# Minibinder mutations against a MoaD/ThiS family protein

The target was a MoaD/ThiS family protein from a Gammaproteobacteria bacterium.

Target sequence: MARVFIPDHLASVTDNVREVEVMASTFRELVQKLDERFPGAAEAIMGKVAVAIDGDIIHDPFLDPLEADSEVHFLHRIEGG

Starting binder sequence: SERERFLDRLQAIGDRRLAGSPELREIFQSFRARARDALAQLSGEALRAKILKTFFLFFRFQPSLSPARRAAMRRDIDALFN

The predicted pose of the binder on its target:
């Protein structure tokens, strides 16, 4: 199960749930499963946010692989940049 | 640039080896993006190791890609460093 950490700017999409576990092999699958649980999550996330996957910052995540114990942090929105 | 040439050669491997596999080609584009990141940060043997490990992580659990095809792609990618 990947451990997913939700920052403040996405909290409204997840009804203030800040940590979830998701069974997913890729970032796209992770987002799809988040959207199943929190309608609107895919629209808010895909193509719009950077992530840290196991400490690697990825600005354009898509089919990036996840391991069974991966930690996924959606990055905070930065105004102007 | 040397980075653009490397990425073009990497793309050609994906185009050649994954012809007829749209799903695998899509995964390859994500791998290529991570290879681009690695090229910006690493060089030499560290770069080679990172790109080959990244290839393995992207393609280790793809049922439509046989071990033989995966090994052939790995060899083609490794050859780009010489």
């Amino acid at each position: 199960m990947a451990r997913v950490f939700i920052p403040d700017h996405l909290a409204s999409v997840t009804d203030n749930v800040r940590e979830v576990e998701v069974m997913a092999s890729t970032f796209r699958e992770l987002v799809q499963k988040l959207d199943e649980r929190f309608p609107g999550a895919a629209e808010a996330i895909m193509g719009k946010v950077a992530v840290a996957i196991d400490g690697d910052i990825i600005h354009d995540p898509f089919l990036d692989p996840l391991e069974a114990d991966s930690e996924v942090h959606f990055l905070h929105r930065i105004e102007g940049g | 640039s040397e980075r653009e040439r490397f990425l073009d050669r990497l793309q050609a491997i994906g185009d050649r080896r994954l012809a007829g596999s749209p799903e695998l080609r899509e995964i390859f584009q994500s791998f290529r993006a991570r290879a681009r990141d690695a090229l910006a940060q690493l060089s030499g043997e560290a770069l080679r190791a990172k790109i080959l490990k990244t290839f393995f992580l992207f393609f280790r659990f793809q049922p439509s890609l046989s071990p033989a095809r995966r090994a052939a792609m790995r060899r083609d990618i490794d050859a780009l460093f010489n």

All structures and binding effects described here were predicted by computation, and none was measured.

## Helices 2 and 3 against the target loop

The first design changed binder S to N at position 30 and F to H at position 58, and the modelled interaction got stronger. In helix 2, N30 kept serine's packing on target L63 and its hydrogen bond to that residue's backbone, while the longer amide added a hydrogen bond to target D64. In helix 3, H58 still packed on target P65 but lost phenylalanine's contact with D64. Either mutation could have supplied the gain, and both entered the parent sequence.

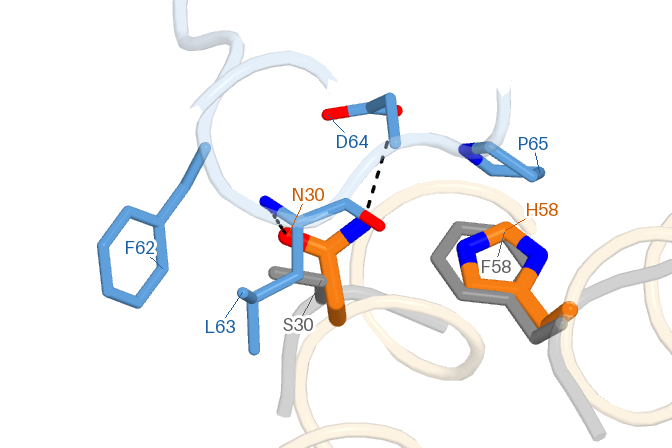
S to N at position 30 and F to H at position 58 near target F62, L63, D64 and P65, with old side chains gray, new ones orange and target residues blue. The close-ups each come from a single predicted structure, whose polar contacts are dashed; the discussion ignores those that don't recur across predictions.

Mutating E to F at position 26 put the next design far behind the parent sequence in the prediction. This helix 2 glutamate had formed a salt bridge with target R28 and packed on target L63. No reliable binding arrangement emerged with phenylalanine, which could offer hydrophobic surface but could not pair with the arginine.

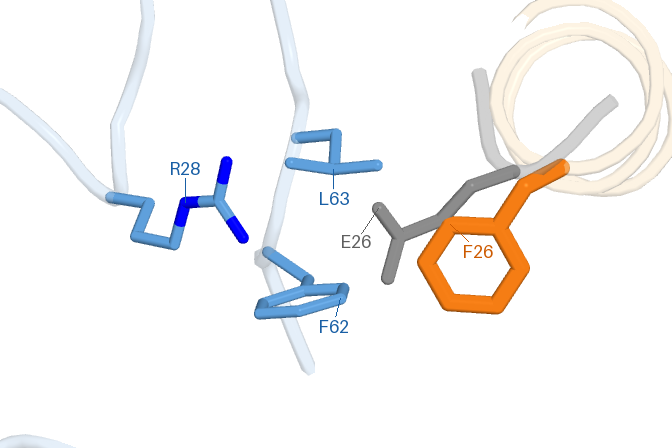
E to F at position 26, with target R28, F62 and L63.

With R to D at position 34, also in helix 2, the modelled interaction became much weaker. The arginine had packed on target I58 and D64 and formed salt bridges with D60 and D64. Aspartate left the binder's placement uncertain, probably because a short, negative side chain replaced a long, positive one beside these acids.

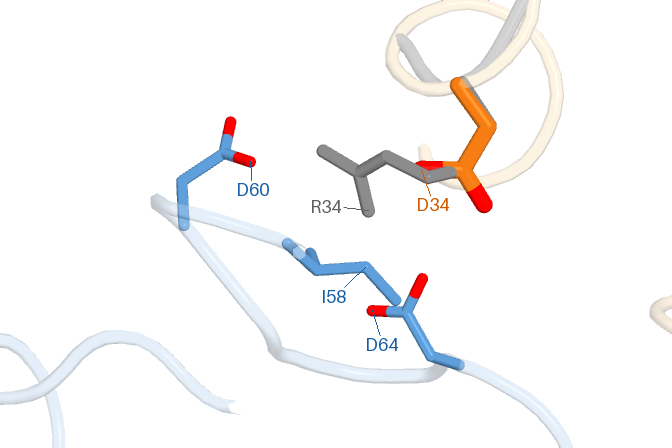
R to D at position 34, laid onto the parent's pose, with target I58, D60 and D64.

The design carrying I to Y at position 27 came out far behind in the prediction. In the parent sequence, this helix 2 isoleucine only grazed target L63, yet the mutant could not be placed with confidence. So slight a contact did not explain the loss, although a bulky ring may have disturbed the local packing.

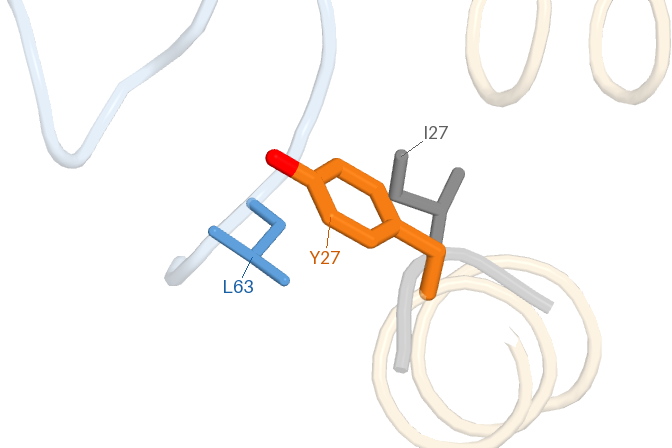
I to Y at position 27, with target L63.

Changing D to E at position 37 weakened the modelled interaction. The aspartate, in helix 2, sat close to the like charge of target D60. Glutamate retained that charge on a longer side chain and may have brought it closer still, but the complex was too uncertain to show this.

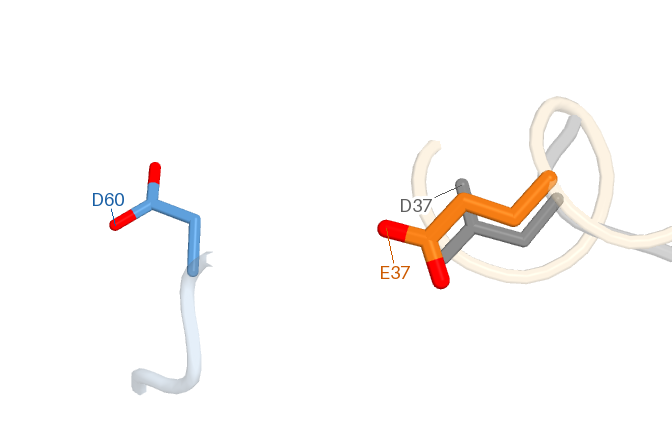
D to E at position 37, with target D60.

E to Q at position 26 produced a much weaker modelled interaction. Glutamine had nearly the shape needed to reproduce glutamate's packing on target L63, but lacked the charge for the salt bridge to target R28. Like phenylalanine, it gave no dependable complex, suggesting that the negative charge mattered in this parent sequence.

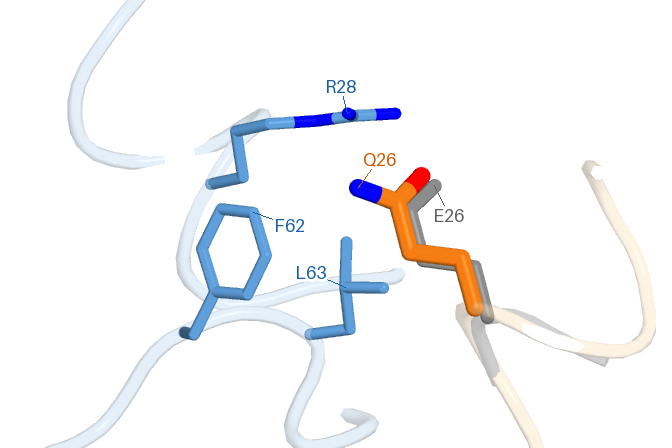
E to Q at position 26, with target R28, F62 and L63.

## Contacts around target E67

When the binder loop after helix 3 was mutated from R to S at position 60, the design fell far behind in the prediction. The arginine had formed a salt bridge with target E67. Serine was uncharged and probably too short to reach that partner, and the binder no longer had a well-defined position.

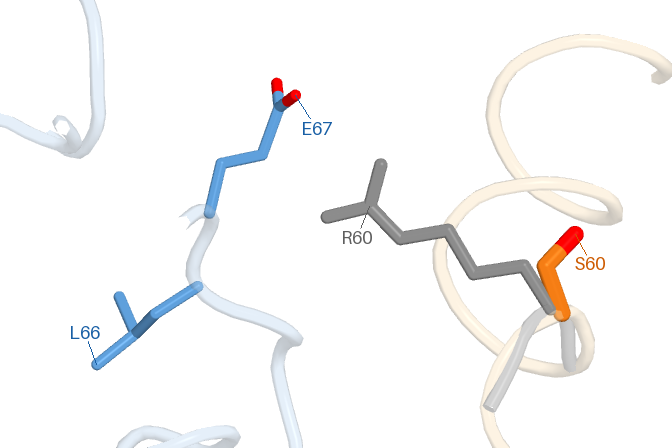
R to S at position 60, laid onto the parent's pose, with target L66 and E67.

The modelled interaction also weakened sharply with L to F at position 57. This helix 3 leucine made only marginal contact with target P65 and E67. Phenylalanine preserved the hydrophobic character but gave no trustworthy complex; its rigid ring may have fitted poorly, though the contacts alone did not establish why.

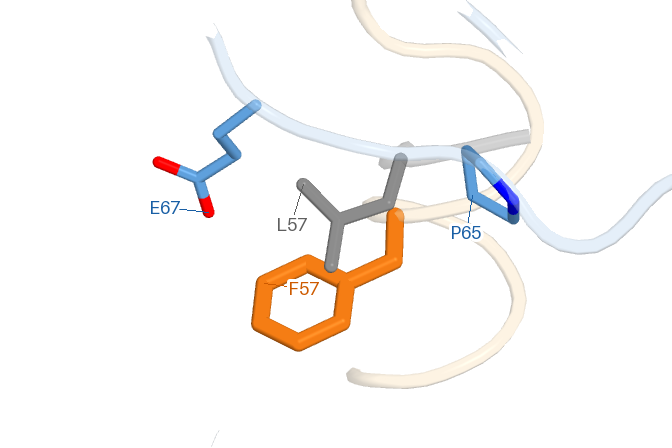
L to F at position 57, with target P65 and E67.

## The middle of helix 2

R to K at position 34 left the design well behind the parent sequence in the prediction. Lysine conserved the positive charge, but the arginine's packing on target I58 and D64 and salt bridges to D60 and D64 gave way to an uncertain interface. Together with the aspartate result, this suggested a need for arginine's reach and broad, flat guanidinium group, which can donate hydrogen bonds in several directions.

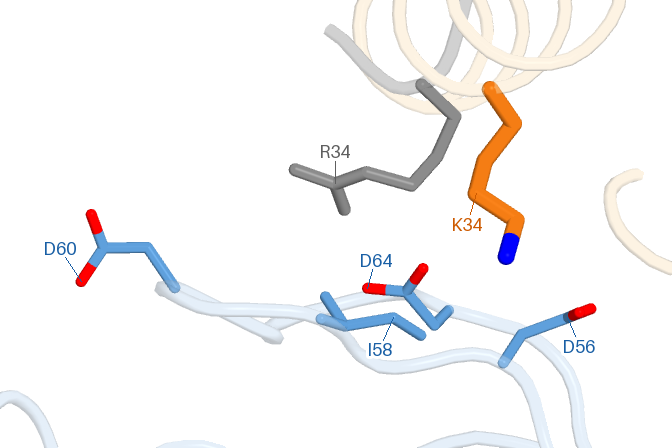
R to K at position 34, with target D56, I58, D60 and D64.

Mutating N to W at position 30 greatly weakened the modelled interaction. Asparagine had packed on target L63 and hydrogen-bonded to both its backbone and target D64. The tryptophan design lacked a reliable placement, plausibly because a large indole could not fit where a compact polar group had sat.

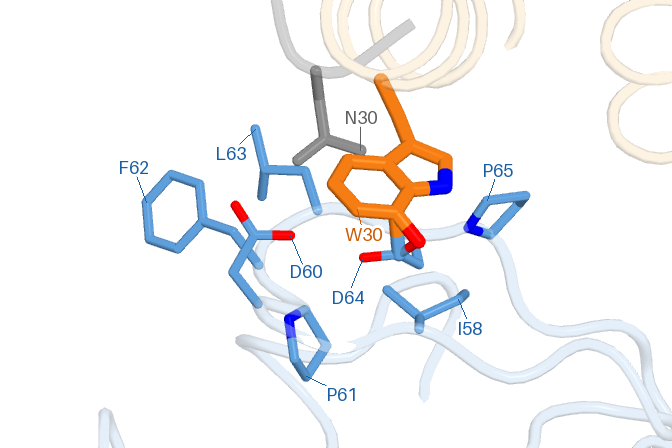
N to W at position 30, with target I58 and the stretch from D60 to P65.

A design with N to K at position 30 likewise came out far behind in the prediction. Lysine might in principle have paired with target D64, but no convincing complex formed. Its long, flexible chain was probably unable to reproduce asparagine's close hydrogen bonding to D64 and the target L63 backbone.

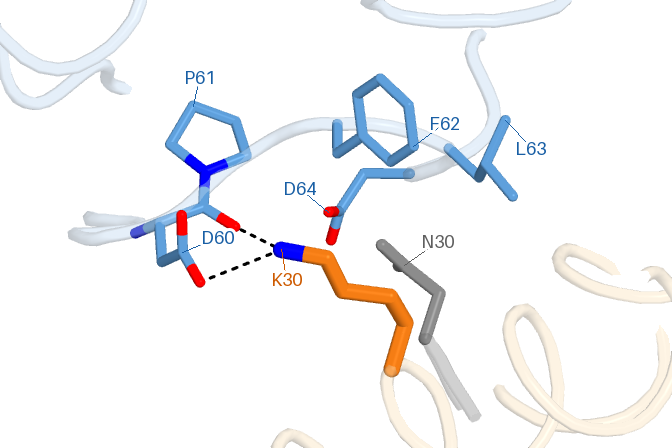
N to K at position 30, with target D60, P61, F62, L63 and D64.

## The binder loop and neighbouring helices

After R to N at position 60, the modelled interaction was far weaker. The salt bridge to target E67 was no longer possible, and the binding arrangement became uncertain. Asparagine can donate hydrogen bonds but, like serine, may have lacked the reach or geometry to engage the glutamate.

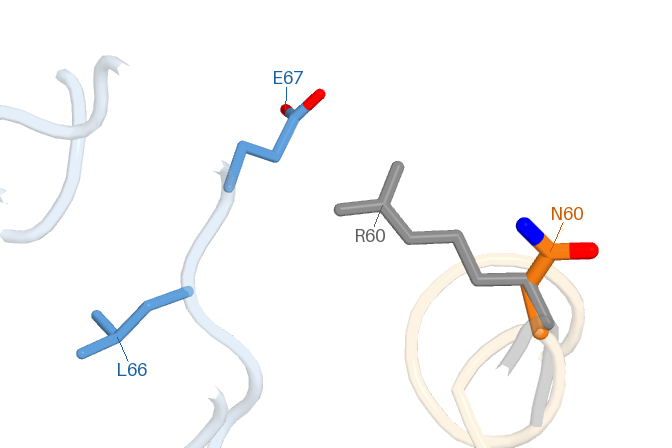
R to N at position 60, laid onto the parent's pose, with target L66 and E67.

Combining I to M at position 27 with H to V at position 58 set the design far back in the prediction. Binder I27 had brushed target L63, while H58 had packed on target P65. Valine removed the ring that both phenylalanine and histidine had offered to the proline, a possible cause of the poorly defined complex. Its effect could not be separated from that of the more flexible methionine.

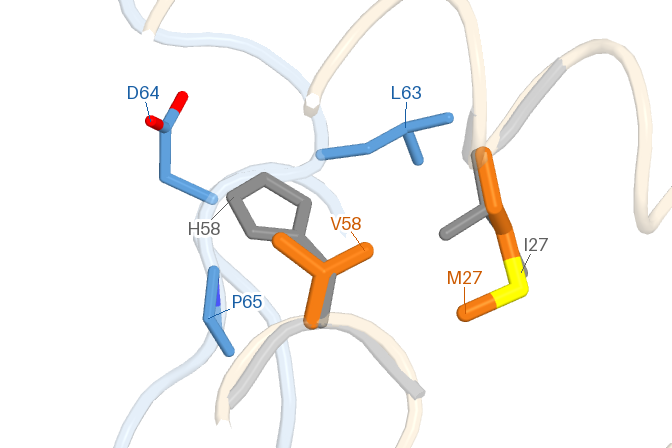
I to M at position 27 and H to V at position 58, laid onto the parent's pose, with target L63, D64 and P65.

R to I at position 36, together with K to R at position 50, made the modelled interaction much weaker. R36 in helix 2 had lightly contacted target D60, and K50 in helix 3 had formed a salt bridge with target D56. The first mutation removed a positive charge near an acidic surface, and the second reshaped one. Either could have accounted for the loss of a reliable complex.

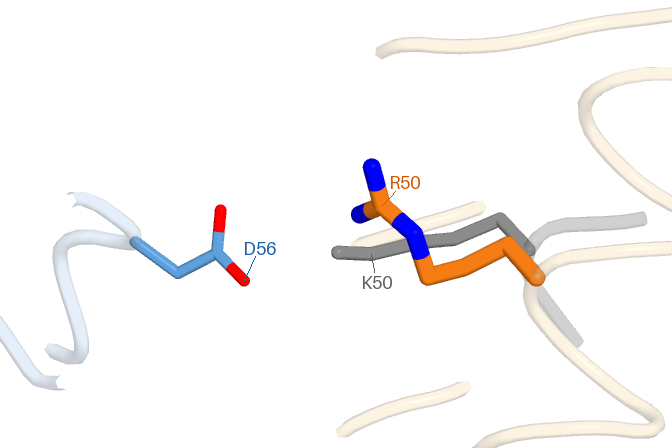
K to R at position 50, one of this design's mutations, with target D56.

The pairing of N to E at position 30 and L to A at position 80 came out far behind in the prediction. Glutamate put a negative charge where asparagine had hydrogen-bonded to target D64 and the L63 backbone, so repulsion was plausible. Binder L80, in helix 4, had no persistent target contact, but shortening it could have affected the fold. The binder's placement was unresolved, and neither mutation could be singled out.

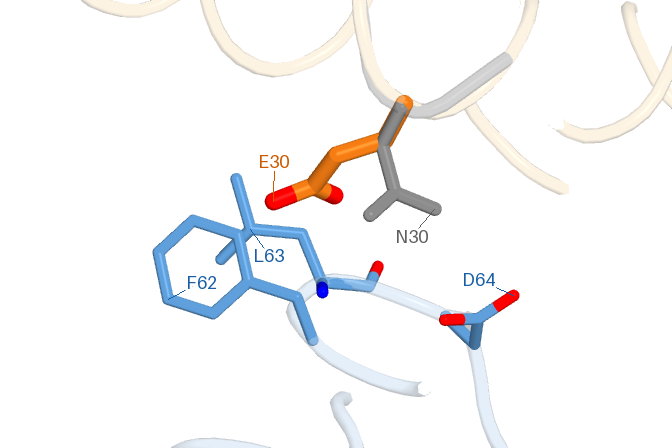
N to E at position 30, one of this design's mutations, laid onto the parent's pose, with target F62, L63 and D64.

## The binder loop and the end of helix 3

With F to R at position 61, the modelled interaction became much stronger. The phenylalanine in this loop had made no consistent contact with the target, whereas arginine hydrogen-bonded to the backbone of target L66. A long hydrogen-bond donor apparently reached a site unavailable to the nonpolar ring, and its charge may also have suited the acidic surroundings. R61 was carried into the parent sequence.

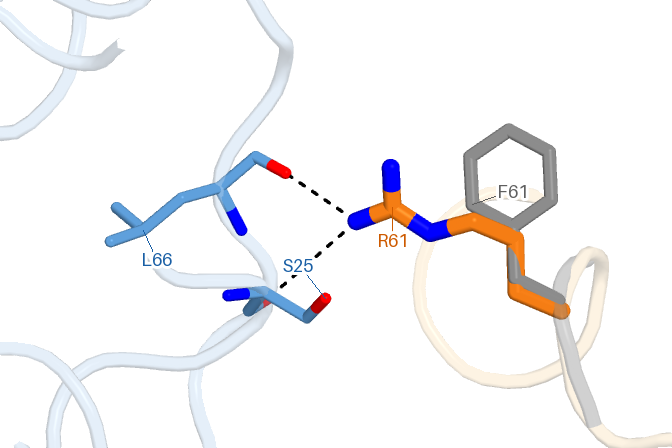
F to R at position 61, with target S25 and L66.

R to H at position 60 came out ahead of that new parent sequence in the prediction. A hydrogen bond from histidine replaced the salt bridge to target E67, and binder L57 now packed on E67 as well. A salt bridge was therefore not required here, at least with R61 present, which the serine and asparagine designs had lacked. The imidazole may have held the glutamate while letting helix 3 settle closer. H60 was retained.

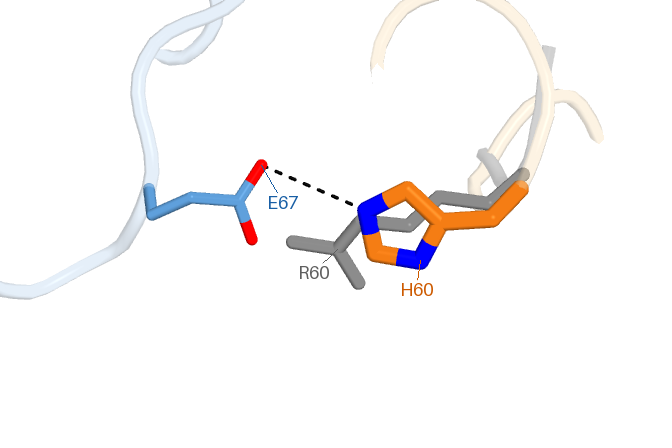
R to H at position 60, with target E67.

The modelled interaction weakened greatly when L to F at position 57 was combined with R to I at position 61. In this parent sequence, binder L57 packed on target E67, while R61 only skimmed that residue. The mutations enlarged the packing side chain and removed a charged hydrogen-bond donor, and no dependable complex remained. This design alone could not apportion the loss.

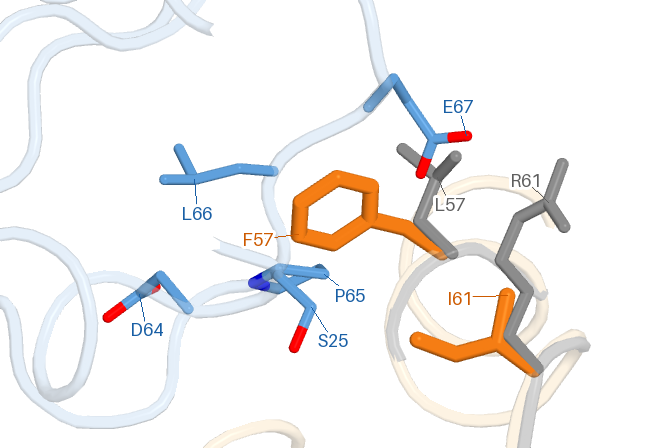
L to F at position 57 and R to I at position 61, laid onto the parent's pose, with target S25, D64, P65, L66 and E67.

On its own, L to F at position 57 also fell far behind this parent sequence in the prediction. Leucine's packing on target E67 again gave way to an uncertain interface. Phenylalanine was thus unfavorable in both backgrounds, probably because of its shape, and was sufficient for a large loss without the mutation at position 61.

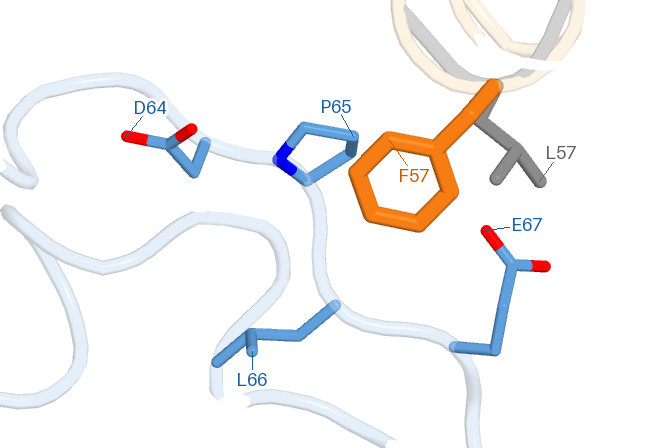
L to F at position 57, laid onto the parent's pose, with target D64, P65, L66 and E67.

## The resulting interface

The best design carried S to N at position 30, F to H at position 58, R to H at position 60 and F to R at position 61. It came out far ahead of the starting binder in the prediction, with a confidently modelled interface.

Final binder sequence: SERERFLDRLQAIGDRRLAGSPELREIFQNFRARARDALAQLSGEALRAKILKTFFLHFHRQPSLSPARRAAMRRDIDALFN

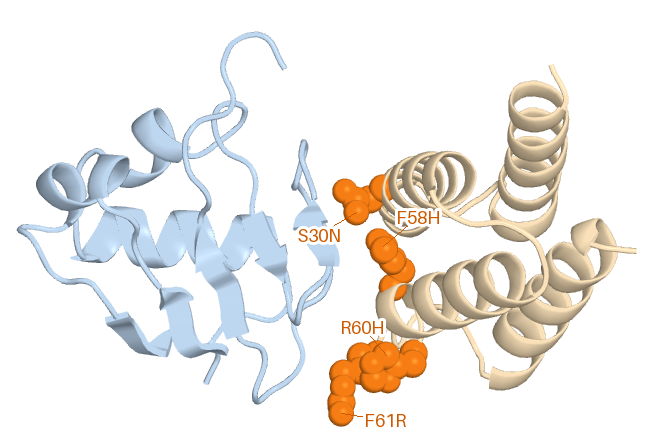
The whole final complex, with the target pale blue, the binder pale orange and the side chains that differ from the start shown as orange spheres.

The predictions favored a binder that met the target's acidic surface with precisely shaped hydrogen-bond donors while packing on target I58, L63 and P65. In helix 2, this meant arginine at position 34 for target D60 and D64, and a compact polar residue such as asparagine at position 30 for D64 and the L63 backbone. Glutamate was preferred at position 26, although the final model showed its packing on L63 without the earlier salt bridge to target R28.

In helix 3, leucine suited position 57 against target E67. The favored design also kept K50 for target D56 and a ring at position 58 for P65, though neither was tested alone. In the loop, the predictions favored histidine at position 60 for hydrogen bonding to E67 and arginine at position 61, even though its bond to the target L66 backbone did not persist in the final model.

The predictions argued against larger aromatic residues at binder positions 26, 27, 30 and 57, losing the charge at 26, a longer acid at 37, and serine or asparagine at 60 in the background tested. Positive charge alone was not enough for this acidic surface, since lysine was strongly disfavored at both 30 and 34.